The target was a TetR family transcriptional regulator from Pseudomonadota.

Target sequence: MKNRDIKRQAILDTAYRLFTTHGFDKTTISEITRQVGGSKATIYSHFGSKEELFVECMMAAAEDYITSNVALLDSSGSDPGTALREFGAGFLSFASSPDSVATQRLLVAEAARSGIGRLFFTKITNLLGFVAAFLSKLMAAGVLRTDDAQLAAAQLRALLEAEVVESLLLHVRENSPDEKEILRAVGRAVAVFMRAYAPTAR

Starting nanobody (VHH) sequence: QVKLEESGGGLVQAGGSLRLSCAASGRTDSIYNMGWFRQTPGKERELVAAIIMKVGVAHYADSVKGRFTISRDNAKSTVYLQMNSLKPEDTAVYYCAARGAFARLFYWGPGTQVTVSS

Predicted structure:
């Protein structure tokens, strides 16, 4: 691993802690530099702005999760419904964790700030693209009806989140769902999705 | 802080079985997933298996699929690796690893040697 990659990761980890502790406005590039070492120029060589750094560090865990877990979907050997339920269980477990809920609140709250909303949306779109690639293979195989795979991925995410995520975001509920609740919510979401994308009898 | 403690390594003949255990202590409520990596001299650590603690969803390296099973006991904050049909190629130091959902770095155990003789 190059020293640039090690330094980049150290900046992300430090920035995440500072942003989640002090908020966007109270976190400065100078404070990040002080903790990581190096100069402001070093940070800007990795990230074009404080806004870019904010989005990058808030989305880093989601990117790691998606790239690791969606890539394994194809290689699982499970039937498509089982593969989607396993992906969904991992996804909802991640998305309903206290850190995920807290970072989503921060990203939405700062979204109107110069470029954050667009950067955040681009990250979401890219992550959905990995799921869409899997769904495209199922469509090509006739397992799902052929349609817009990117839209299908977005619809699957919405179904997976439908039962618990909004109430967590809004503080209507305080505790993350347990395993039983996650598996039931995922089962219902995947069942709806599979019916909606069932192959047409033509 | 999370502290990890492995057990169950040792010497076994090819075709045999071993069961590794890893108990986590400290701030275990922050752990999202746990798993096992292995390392042979001169090579990078490679993922063997990982499990999402809350929901039990497991992932395996291709080289161990069908032979190894990862499981967890949330009450004990412990994961197990059942290693069946062991091959000489499975000889390595096995490291337990854990991380939170948003922690990019793993906590690592000290490692346990597994040696498979032919």
């Amino acid at each position: 691993m190059k020293n640039r990659d090690i330094k980049r990761q150290a900046i992300l980890d430090t920035a995440y802690r500072l942003f989640t502790t002090h908020g966007f406005d109270k976190t400065t590039i100078s404070e990040i530099t002080r903790q990581v070492g190096g100069s402001k120029a070093t940070i800007y060589s990795h990230f074009g702005s404080k806004e870019e750094l904010f989005v990058e560090c808030m989305m880093a865990a989601a990117e790691d999760y998606i790239t690791s877990n969606v890539a394994l979907l194809d290689s699982s050997g499970s039937d498509p419904g089982t593969a989607l339920r396993e992906f969904g269980a991992g996804f909802l477990s991640f998305a309903s964790s206290p850190d995920s809920v807290a970072t989503q609140r921060l990203l939405v709250a700062e979204a109107a700030r110069s470029g954050i909303g667009r950067l955040f949306f681009t990250k979401i779109t890219n992550l959905l693209g990995f799921v869409a690639a899997f769904l495209s293979k199922l469509m090509a195989a006739g397992v799902l009806r052929t349609d817009d795979a990117q839209l299908a991925a977005a619809q699957l995410r919405a179904l997976l989140e439908a039962e618990v995520v909004e109430s967590l975001l809004l503080h209507v509920r305080e505790n993350s769902p347990d395993e039983k609740e996650i598996l039931r919510a995922v089962g219902r979401a995947v069942a709806v999705f599979m019916r909606a994308y069932a192959p047409t009898a033509r | 802080q999370v502290k990890l403690e492995e057990s169950g390594g040792g010497l076994v003949q090819a075709g045999g079985s071993l069961r590794l255990s890893c108990a986590a202590s400290g701030r275990t409520d922050s752990i999202y997933n746990m798993g096992w990596f292995r390392q042979t001299p001169g090579k990078e650590r490679e993922l063997v298996a990982a499990i999402i603690m809350k929901v039990g969803v497991a992932h395996y390296a291709d080289s161990v699929k069908g032979r190894f099973t990862i499981s967890r006991d949330n009450a004990k904050s412990t994961v197990y690796l059942q290693m069946n049909s062991l091959k000489p190629e499975d000889t390595a130091v096995y490291y337990c690893a854990a991380r939170g959902a948003f922690a990019r770095l793993f906590y690592w155990g000290p490692g346990t040697q597994v040696t498979v003789s032919s």

All structures and binding outcomes here were predicted by computer, not measured.

The first variant combined p.Tyr32Ser in CDR1 with p.Phe102Ala in CDR3. Tyr32 had hydrogen-bonded to the target's Gly90 backbone and rested against Ser93 and Phe94, while Phe102 had sat among target residues Tyr16, Ala61, Phe94, Asp99, Ser100 and Thr103. The pair was predicted to be deleterious, leaving the starting design as the incumbent. Ser32 only grazed target Tyr65, and Ala102 kept just Tyr16 and Asp99. Removing both rings probably left the surface around target Phe94 poorly covered.

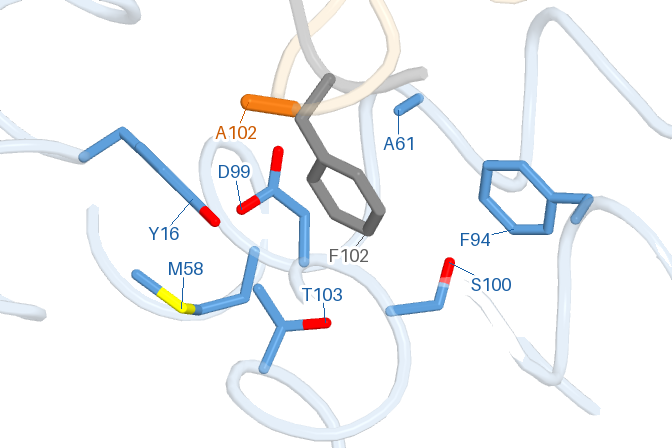
The p.Phe102Ala swap near target Tyr16, Phe94 and Asp99, with the old side chain gray, the new one orange and target residues blue. Dashes in these pictures mark polar contacts in a single prediction; the text counts only contacts that most of the models share.

The same two aromatic residues, both touching target Phe94, were next changed by p.Tyr32Phe and p.Phe102Val. This variant was predicted to be beneficial and became the incumbent. Phe32 gave up the hydrogen bond but lay against target Tyr65, Ser93 and Phe94, and binder Ile52 gained contact with Tyr65 and Gly90. Val102 reached only the residues that alanine had, which suggested that the gain came from hydrophobic packing around position 32, although neither swap was tested alone.

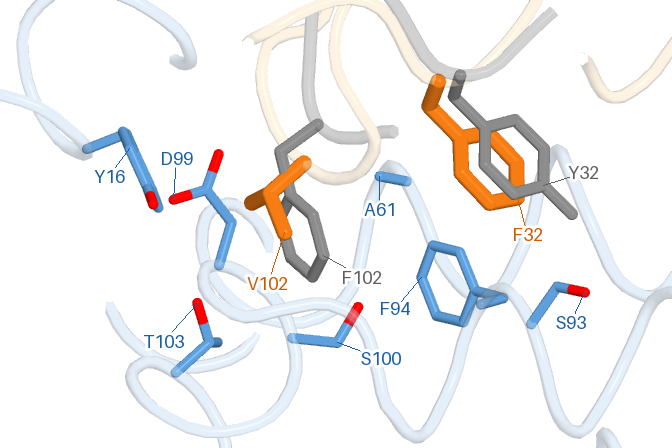
The p.Phe102Val and p.Tyr32Phe swaps with target Tyr16, Ser93, Phe94 and Asp99.

Next came p.Lys54Ile in CDR2 and p.Arg104Ser in CDR3. Lys54 had hydrogen-bonded to the backbone of target Pro177 and touched Ile182; Arg104 had hydrogen-bonded to target Gln9 and the Ala60 backbone. By the model, the variant was less likely to bind. Ile54 touched target Asp178 and Ile182 without the hydrogen bond, and Ser104 retained only the bond to Gln9. Both sites seemed to need a long, hydrogen-donating side chain to reach the target's backbone.

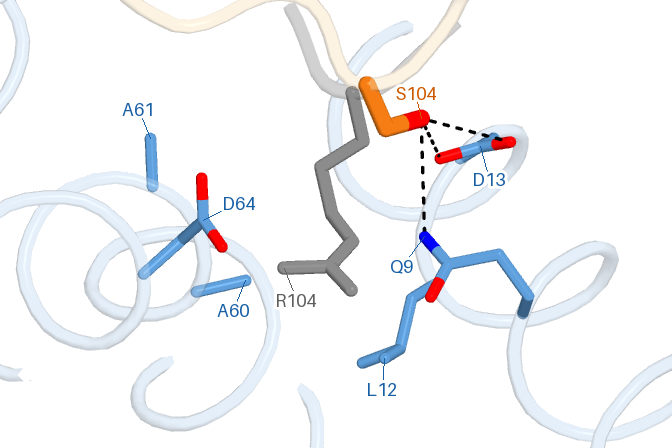
The p.Arg104Ser swap beside target Gln9, Ala60 and Asp64.

Within CDR2, p.Val55Thr and p.Val57Ile were tried together. Val55 had nestled against target Ala89, Ser93, Glu179 and Ile182, whereas Val57 had only brushed Glu86, Ala89 and Gly90. The swaps were predicted to be severely damaging. The model could not place the binder reliably, so no new contacts could be read. A hydroxyl beside nonpolar target residues, or extra bulk at position 57, may have been responsible.

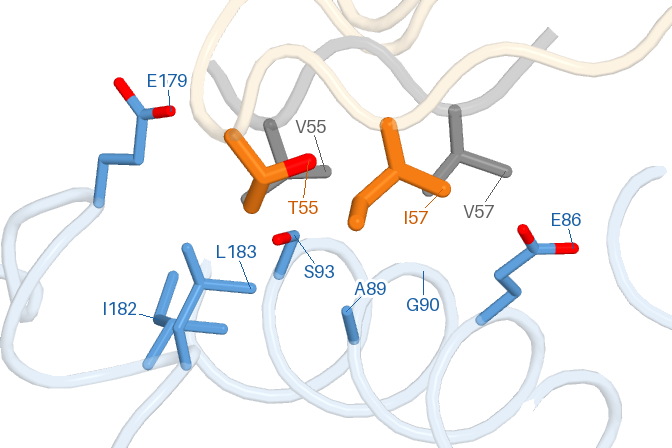
The p.Val55Thr and p.Val57Ile swaps with target Glu86, Ala89, Ser93 and Ile182.

In CDR3, p.Val102Met replaced the valine touching target Tyr16 and Asp99, and p.Leu105Arg replaced a leucine lying against target Asp13. Predicted to be advantageous, both were carried into a new incumbent. Met102 recovered the original phenylalanine's contacts with target Ala61, Phe94, Ser100 and Thr103, and Arg105 formed a salt bridge with Asp13. A flexible hydrophobic chain filling the pocket and a positive charge facing an acid were both plausible contributors.

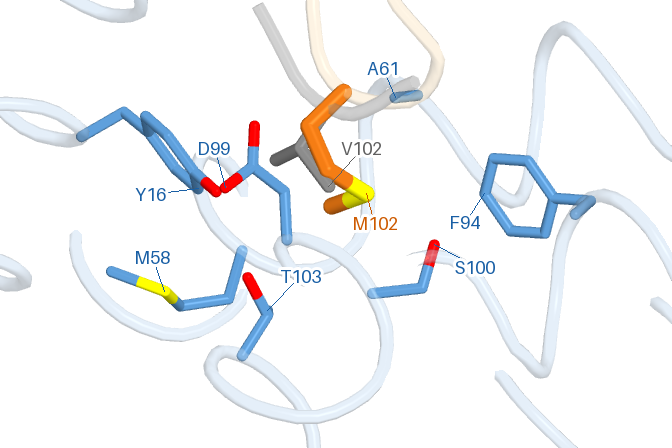
The p.Val102Met swap among target Tyr16, Ala61, Phe94 and Thr103.

Another variant paired p.Val57His with p.Ala101Phe in CDR3. Val57 had leaned on target Glu86, and Ala101 on target Phe94. The model made this variant far less likely to bind and found no dependable arrangement for the complex. Both swaps put rings where small side chains already met a target helix, so crowding was a reasonable guess.

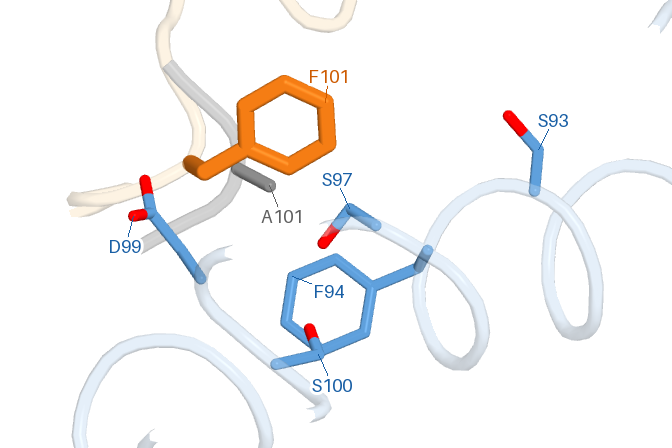
The p.Ala101Phe swap near target Phe94, Ser97 and Ser100.

With p.Ala101Gly and p.Arg105Thr, the binder exchanged the alanine against target Phe94 and the arginine paired with target Asp13. The result was predicted to be deleterious. Gly101 and Thr105 scarcely reached those partners, and new interactions of binder Glu44 with target Met1 and binder Arg104 with target Asp64 did not compensate. The missing methyl group, a more flexible loop or the lost charge pair could each have contributed.

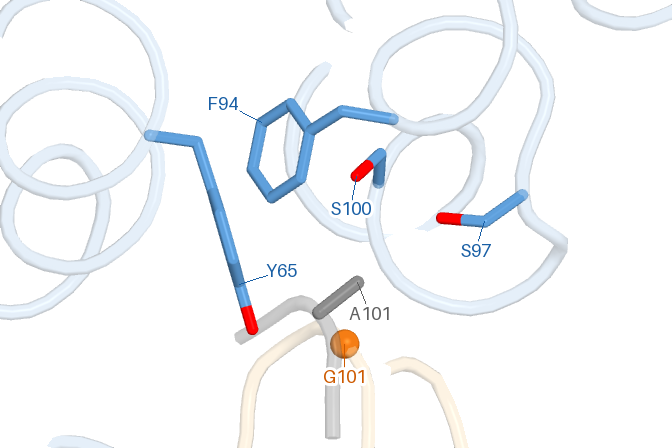
The p.Ala101Gly swap with target Tyr65, Phe94, Ser97 and Ser100.

The swaps p.Val55Met and p.Arg99Asn altered a valine seated against target Ala89 and Ile182 and a CDR3 arginine that skimmed target Asp64. Together they were predicted to be strongly deleterious, and no trustworthy complex emerged. Methionine may have been too long for the space between two target helices, though an effect of position 99 on the shape of CDR3 could not be excluded.

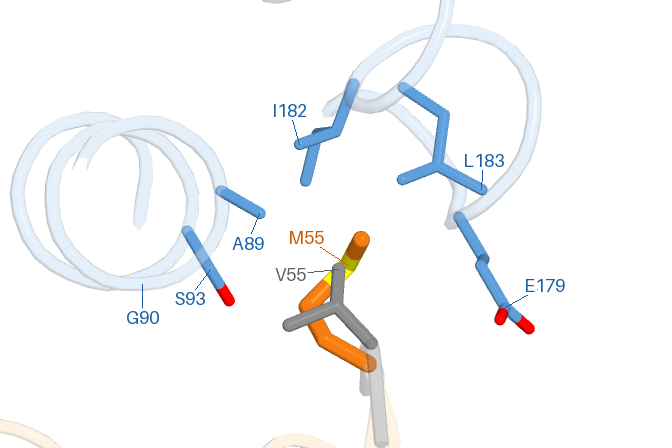
The p.Val55Met swap near target Ala89, Ser93 and Ile182.

Then p.Val57Tyr was combined with p.Arg99His, at positions that had touched target Glu86 and, faintly, Asp64. This combination was predicted to be highly damaging. Tyr57 reached target Glu86, Ala89 and Leu183, and His99 met Asp64 and Tyr65, but the binder shifted. Its Met102 lost target Ala61 and Phe94, and its Ile52 lost Tyr65. Accommodating the new rings apparently came at the expense of the central packing.

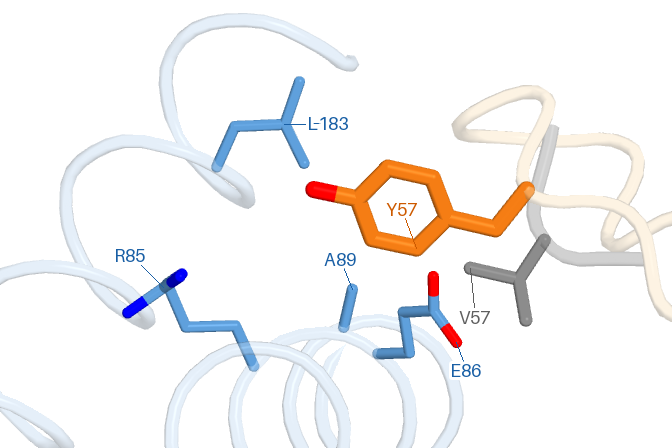
The p.Val57Tyr swap with target Arg85, Glu86, Ala89 and Leu183.

The next variant carried p.Phe32Ser and p.Arg104Asn. Phe32 had covered target Tyr65, Ser93 and Phe94, and Arg104 had hydrogen-bonded to target Gln9 and touched Ala60. Binding became much less likely, by the model. The binder moved, with Ser32 hardly meeting Tyr65 and Asn104 touching Gln9 without a hydrogen bond. Binder Ile52 and Ala101 also lost their packing, suggesting that the ring, the arginine or both had helped hold other residues in place.

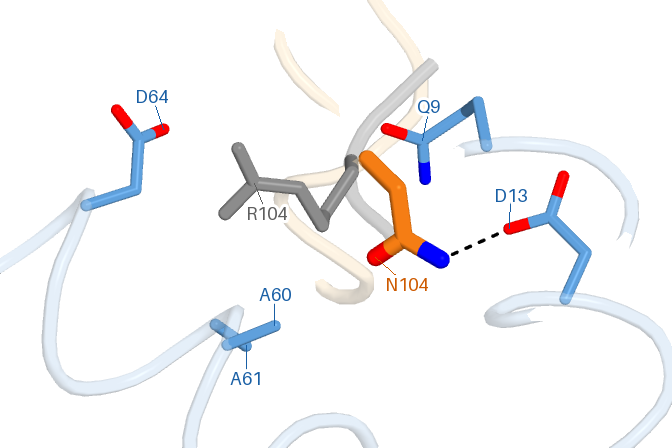
The p.Arg104Asn swap beside target Gln9, Asp13, Ala60 and Asp64.

Two basic residues were exchanged in p.Lys54Ala and p.Arg105Met: the lysine bonded to the target's Pro177 backbone and the arginine paired with its Asp13. The variant was predicted to be very damaging. Ala54 lost target Pro177 and Ile182 and merely grazed Ser93 and Glu179, while Met105 made only glancing contact with Asp13. Losing polar anchors on both sides of the interface probably explained the drop.

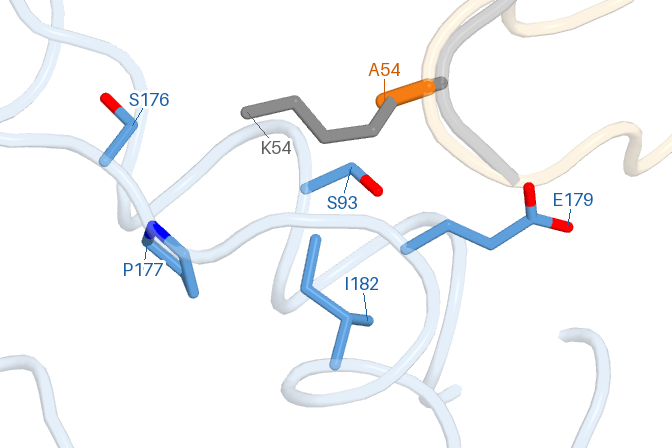
The p.Lys54Ala swap near target Pro177, Glu179 and Ile182.

The pair p.Phe32Met and p.Ile52Gly involved binder residues that shared target Tyr65, with Phe32 also touching Ser93 and Phe94, and Ile52 in CDR2 touching Gly90. The effect was predicted to be sharply deleterious, and the model settled on no reliable binding position. Removing the isoleucine side chain along with the ring likely dismantled a shared hydrophobic patch.

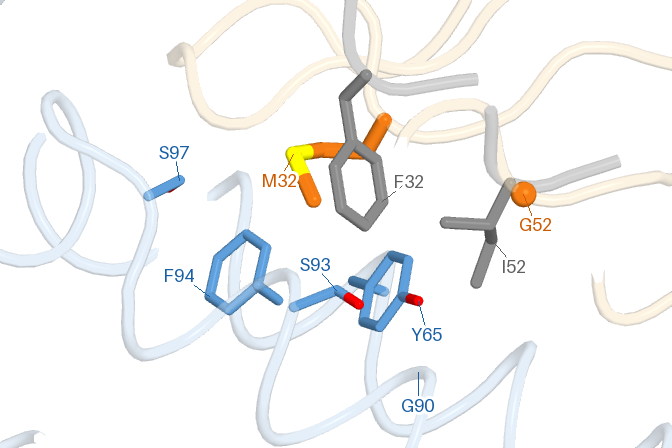
The p.Phe32Met and p.Ile52Gly swaps with target Tyr65, Gly90, Ser93 and Phe94.

In another variant, p.Phe32Gly replaced the ring against target Tyr65, Ser93 and Phe94, and p.Lys54Arg replaced the lysine at target Pro177 and Ile182. It was far less likely to bind, according to the model, which yielded no credible complex. Loss of the ring was the more obvious suspect, given the serine variants, but the conservative swap to arginine could not be assumed harmless.

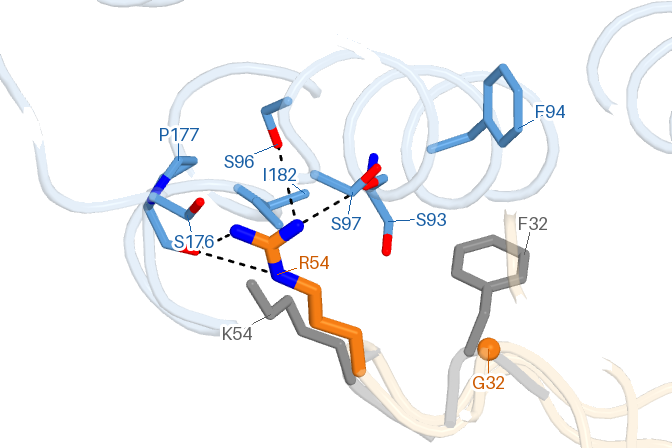
The p.Lys54Arg and p.Phe32Gly swaps with target Ser93, Phe94, Pro177 and Ile182.

Three swaps then came together: p.Asn33Glu in CDR1, and p.Arg99Lys and p.Phe106Tyr in CDR3. Arg99 had lightly brushed target Asp64, and the other two had made no consistent contact. The set was predicted to be beneficial and became the incumbent. None of the new side chains steadily touched the target, so their contacts did not explain the gain. Binder Arg104 acquired a salt bridge with target Asp64, perhaps indirectly, but that bridge had also appeared in rejected variants.

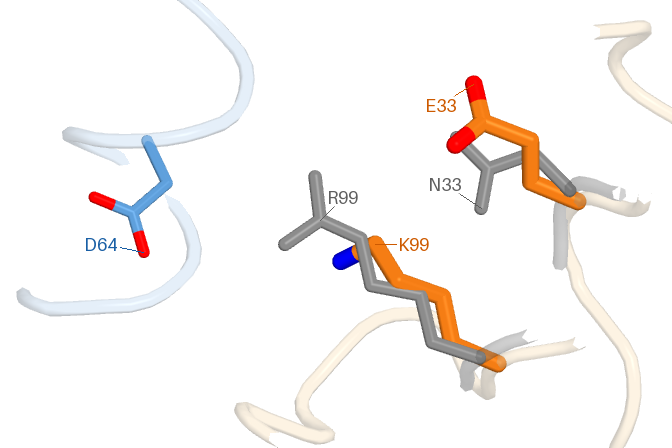
The p.Arg99Lys and p.Asn33Glu swaps with target Asp64.

On that background came p.Ala103Ser and p.Arg105Thr in CDR3. Ala103 had no lasting target contact, and Arg105 by then only skimmed target Asp13. The pair was predicted to be neutral, and the incumbent stayed. Ser103 found no partner, and Thr105 grazed Asp13 much as arginine had. With no salt bridge left to lose, position 105 appeared to matter little.

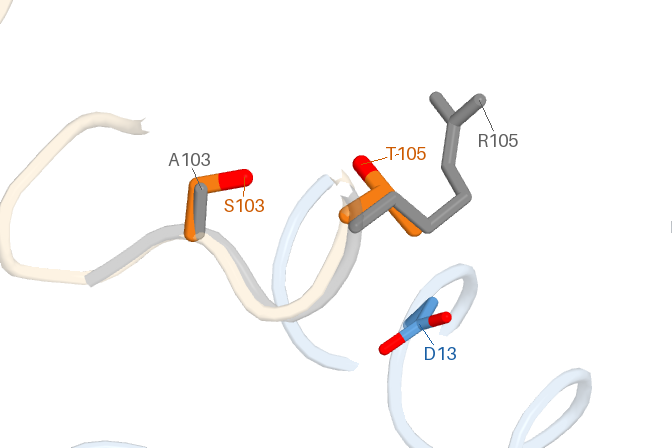
The p.Arg105Thr and p.Ala103Ser swaps with target Asp13.

The p.Ala103Ser swap was also paired with p.Ala58Thr in CDR2, neither alanine having engaged the target steadily. These swaps were predicted to be tolerated, without advantage, and were not kept. Neither new residue made a stable contact, presumably because both lay outside the binding surface.

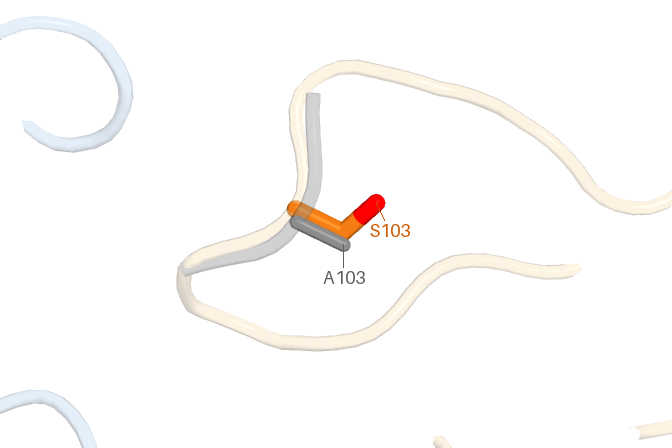
The p.Ala103Ser swap, with no target residue near enough to be drawn.

A variant with p.Phe32Met and p.Ile52Leu revisited the ring on target Tyr65, Ser93 and Phe94 and the isoleucine on target Tyr65 and Gly90. It was predicted to be deleterious. Leu52 preserved both contacts, but Met32 lost target Ser93, and binder Arg104 lost its bridge to Asp64. The penalty was milder than when methionine was paired with Gly52, supporting a need for hydrophobic bulk at position 52. The remaining cost could have reflected either side chain's altered shape.

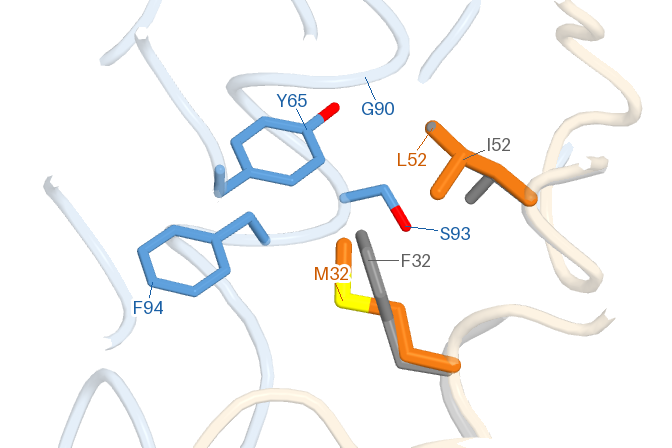
The p.Phe32Met and p.Ile52Leu swaps with target Tyr65, Gly90, Ser93 and Phe94.

The best design overall carried p.Tyr32Phe, p.Asn33Glu, p.Arg99Lys, p.Phe102Met, p.Leu105Arg and p.Phe106Tyr. By the model it was far more likely to bind than the starting nanobody, and its interface was predicted with confidence.

Final sequence: QVKLEESGGGLVQAGGSLRLSCAASGRTDSIFEMGWFRQTPGKERELVAAIIMKVGVAHYADSVKGRFTISRDNAKSTVYLQMNSLKPEDTAVYYCAAKGAMARRYYWGPGTQVTVSS

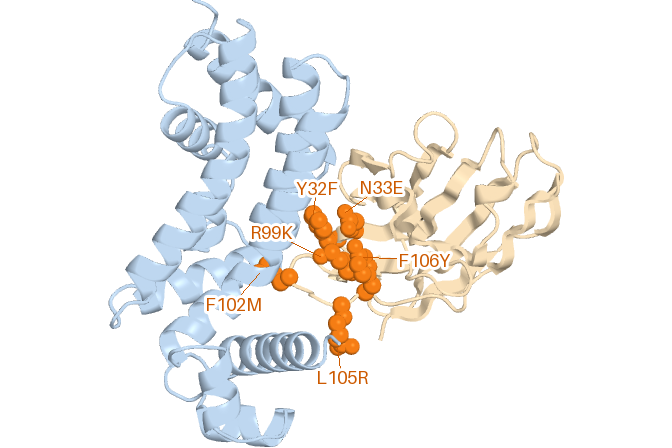
The whole final complex, with the target pale blue, the binder pale orange and side chains that differ from the start as orange spheres.

The predictions favored a binder that covered target Tyr65 and Phe94 with closely fitted hydrophobic side chains: phenylalanine at 32, isoleucine at 52, alanine at 101, and methionine at 102 extending toward target Tyr16 and Thr103. Around that center they favored long basic residues, with Lys54 bonding to the target's Pro177 backbone and Arg104 engaging its Gln9, Asp13, Ala60 and Asp64. Binder His59, Lys65 and Arg72 contacted target Leu72, Ser75 and Glu179, respectively, but were never varied. Positions 58, 103 and, in the final background, 105 accepted small polar residues.

Because swaps always came in groups, these single-position preferences remained inferences. On that basis, the changes to avoid were removing the ring at 32, stripping the side chain at 52 or 101, shortening 54 or 104, enlarging 101, and replacing the compact valines at 55 and 57 with bulkier or more polar residues.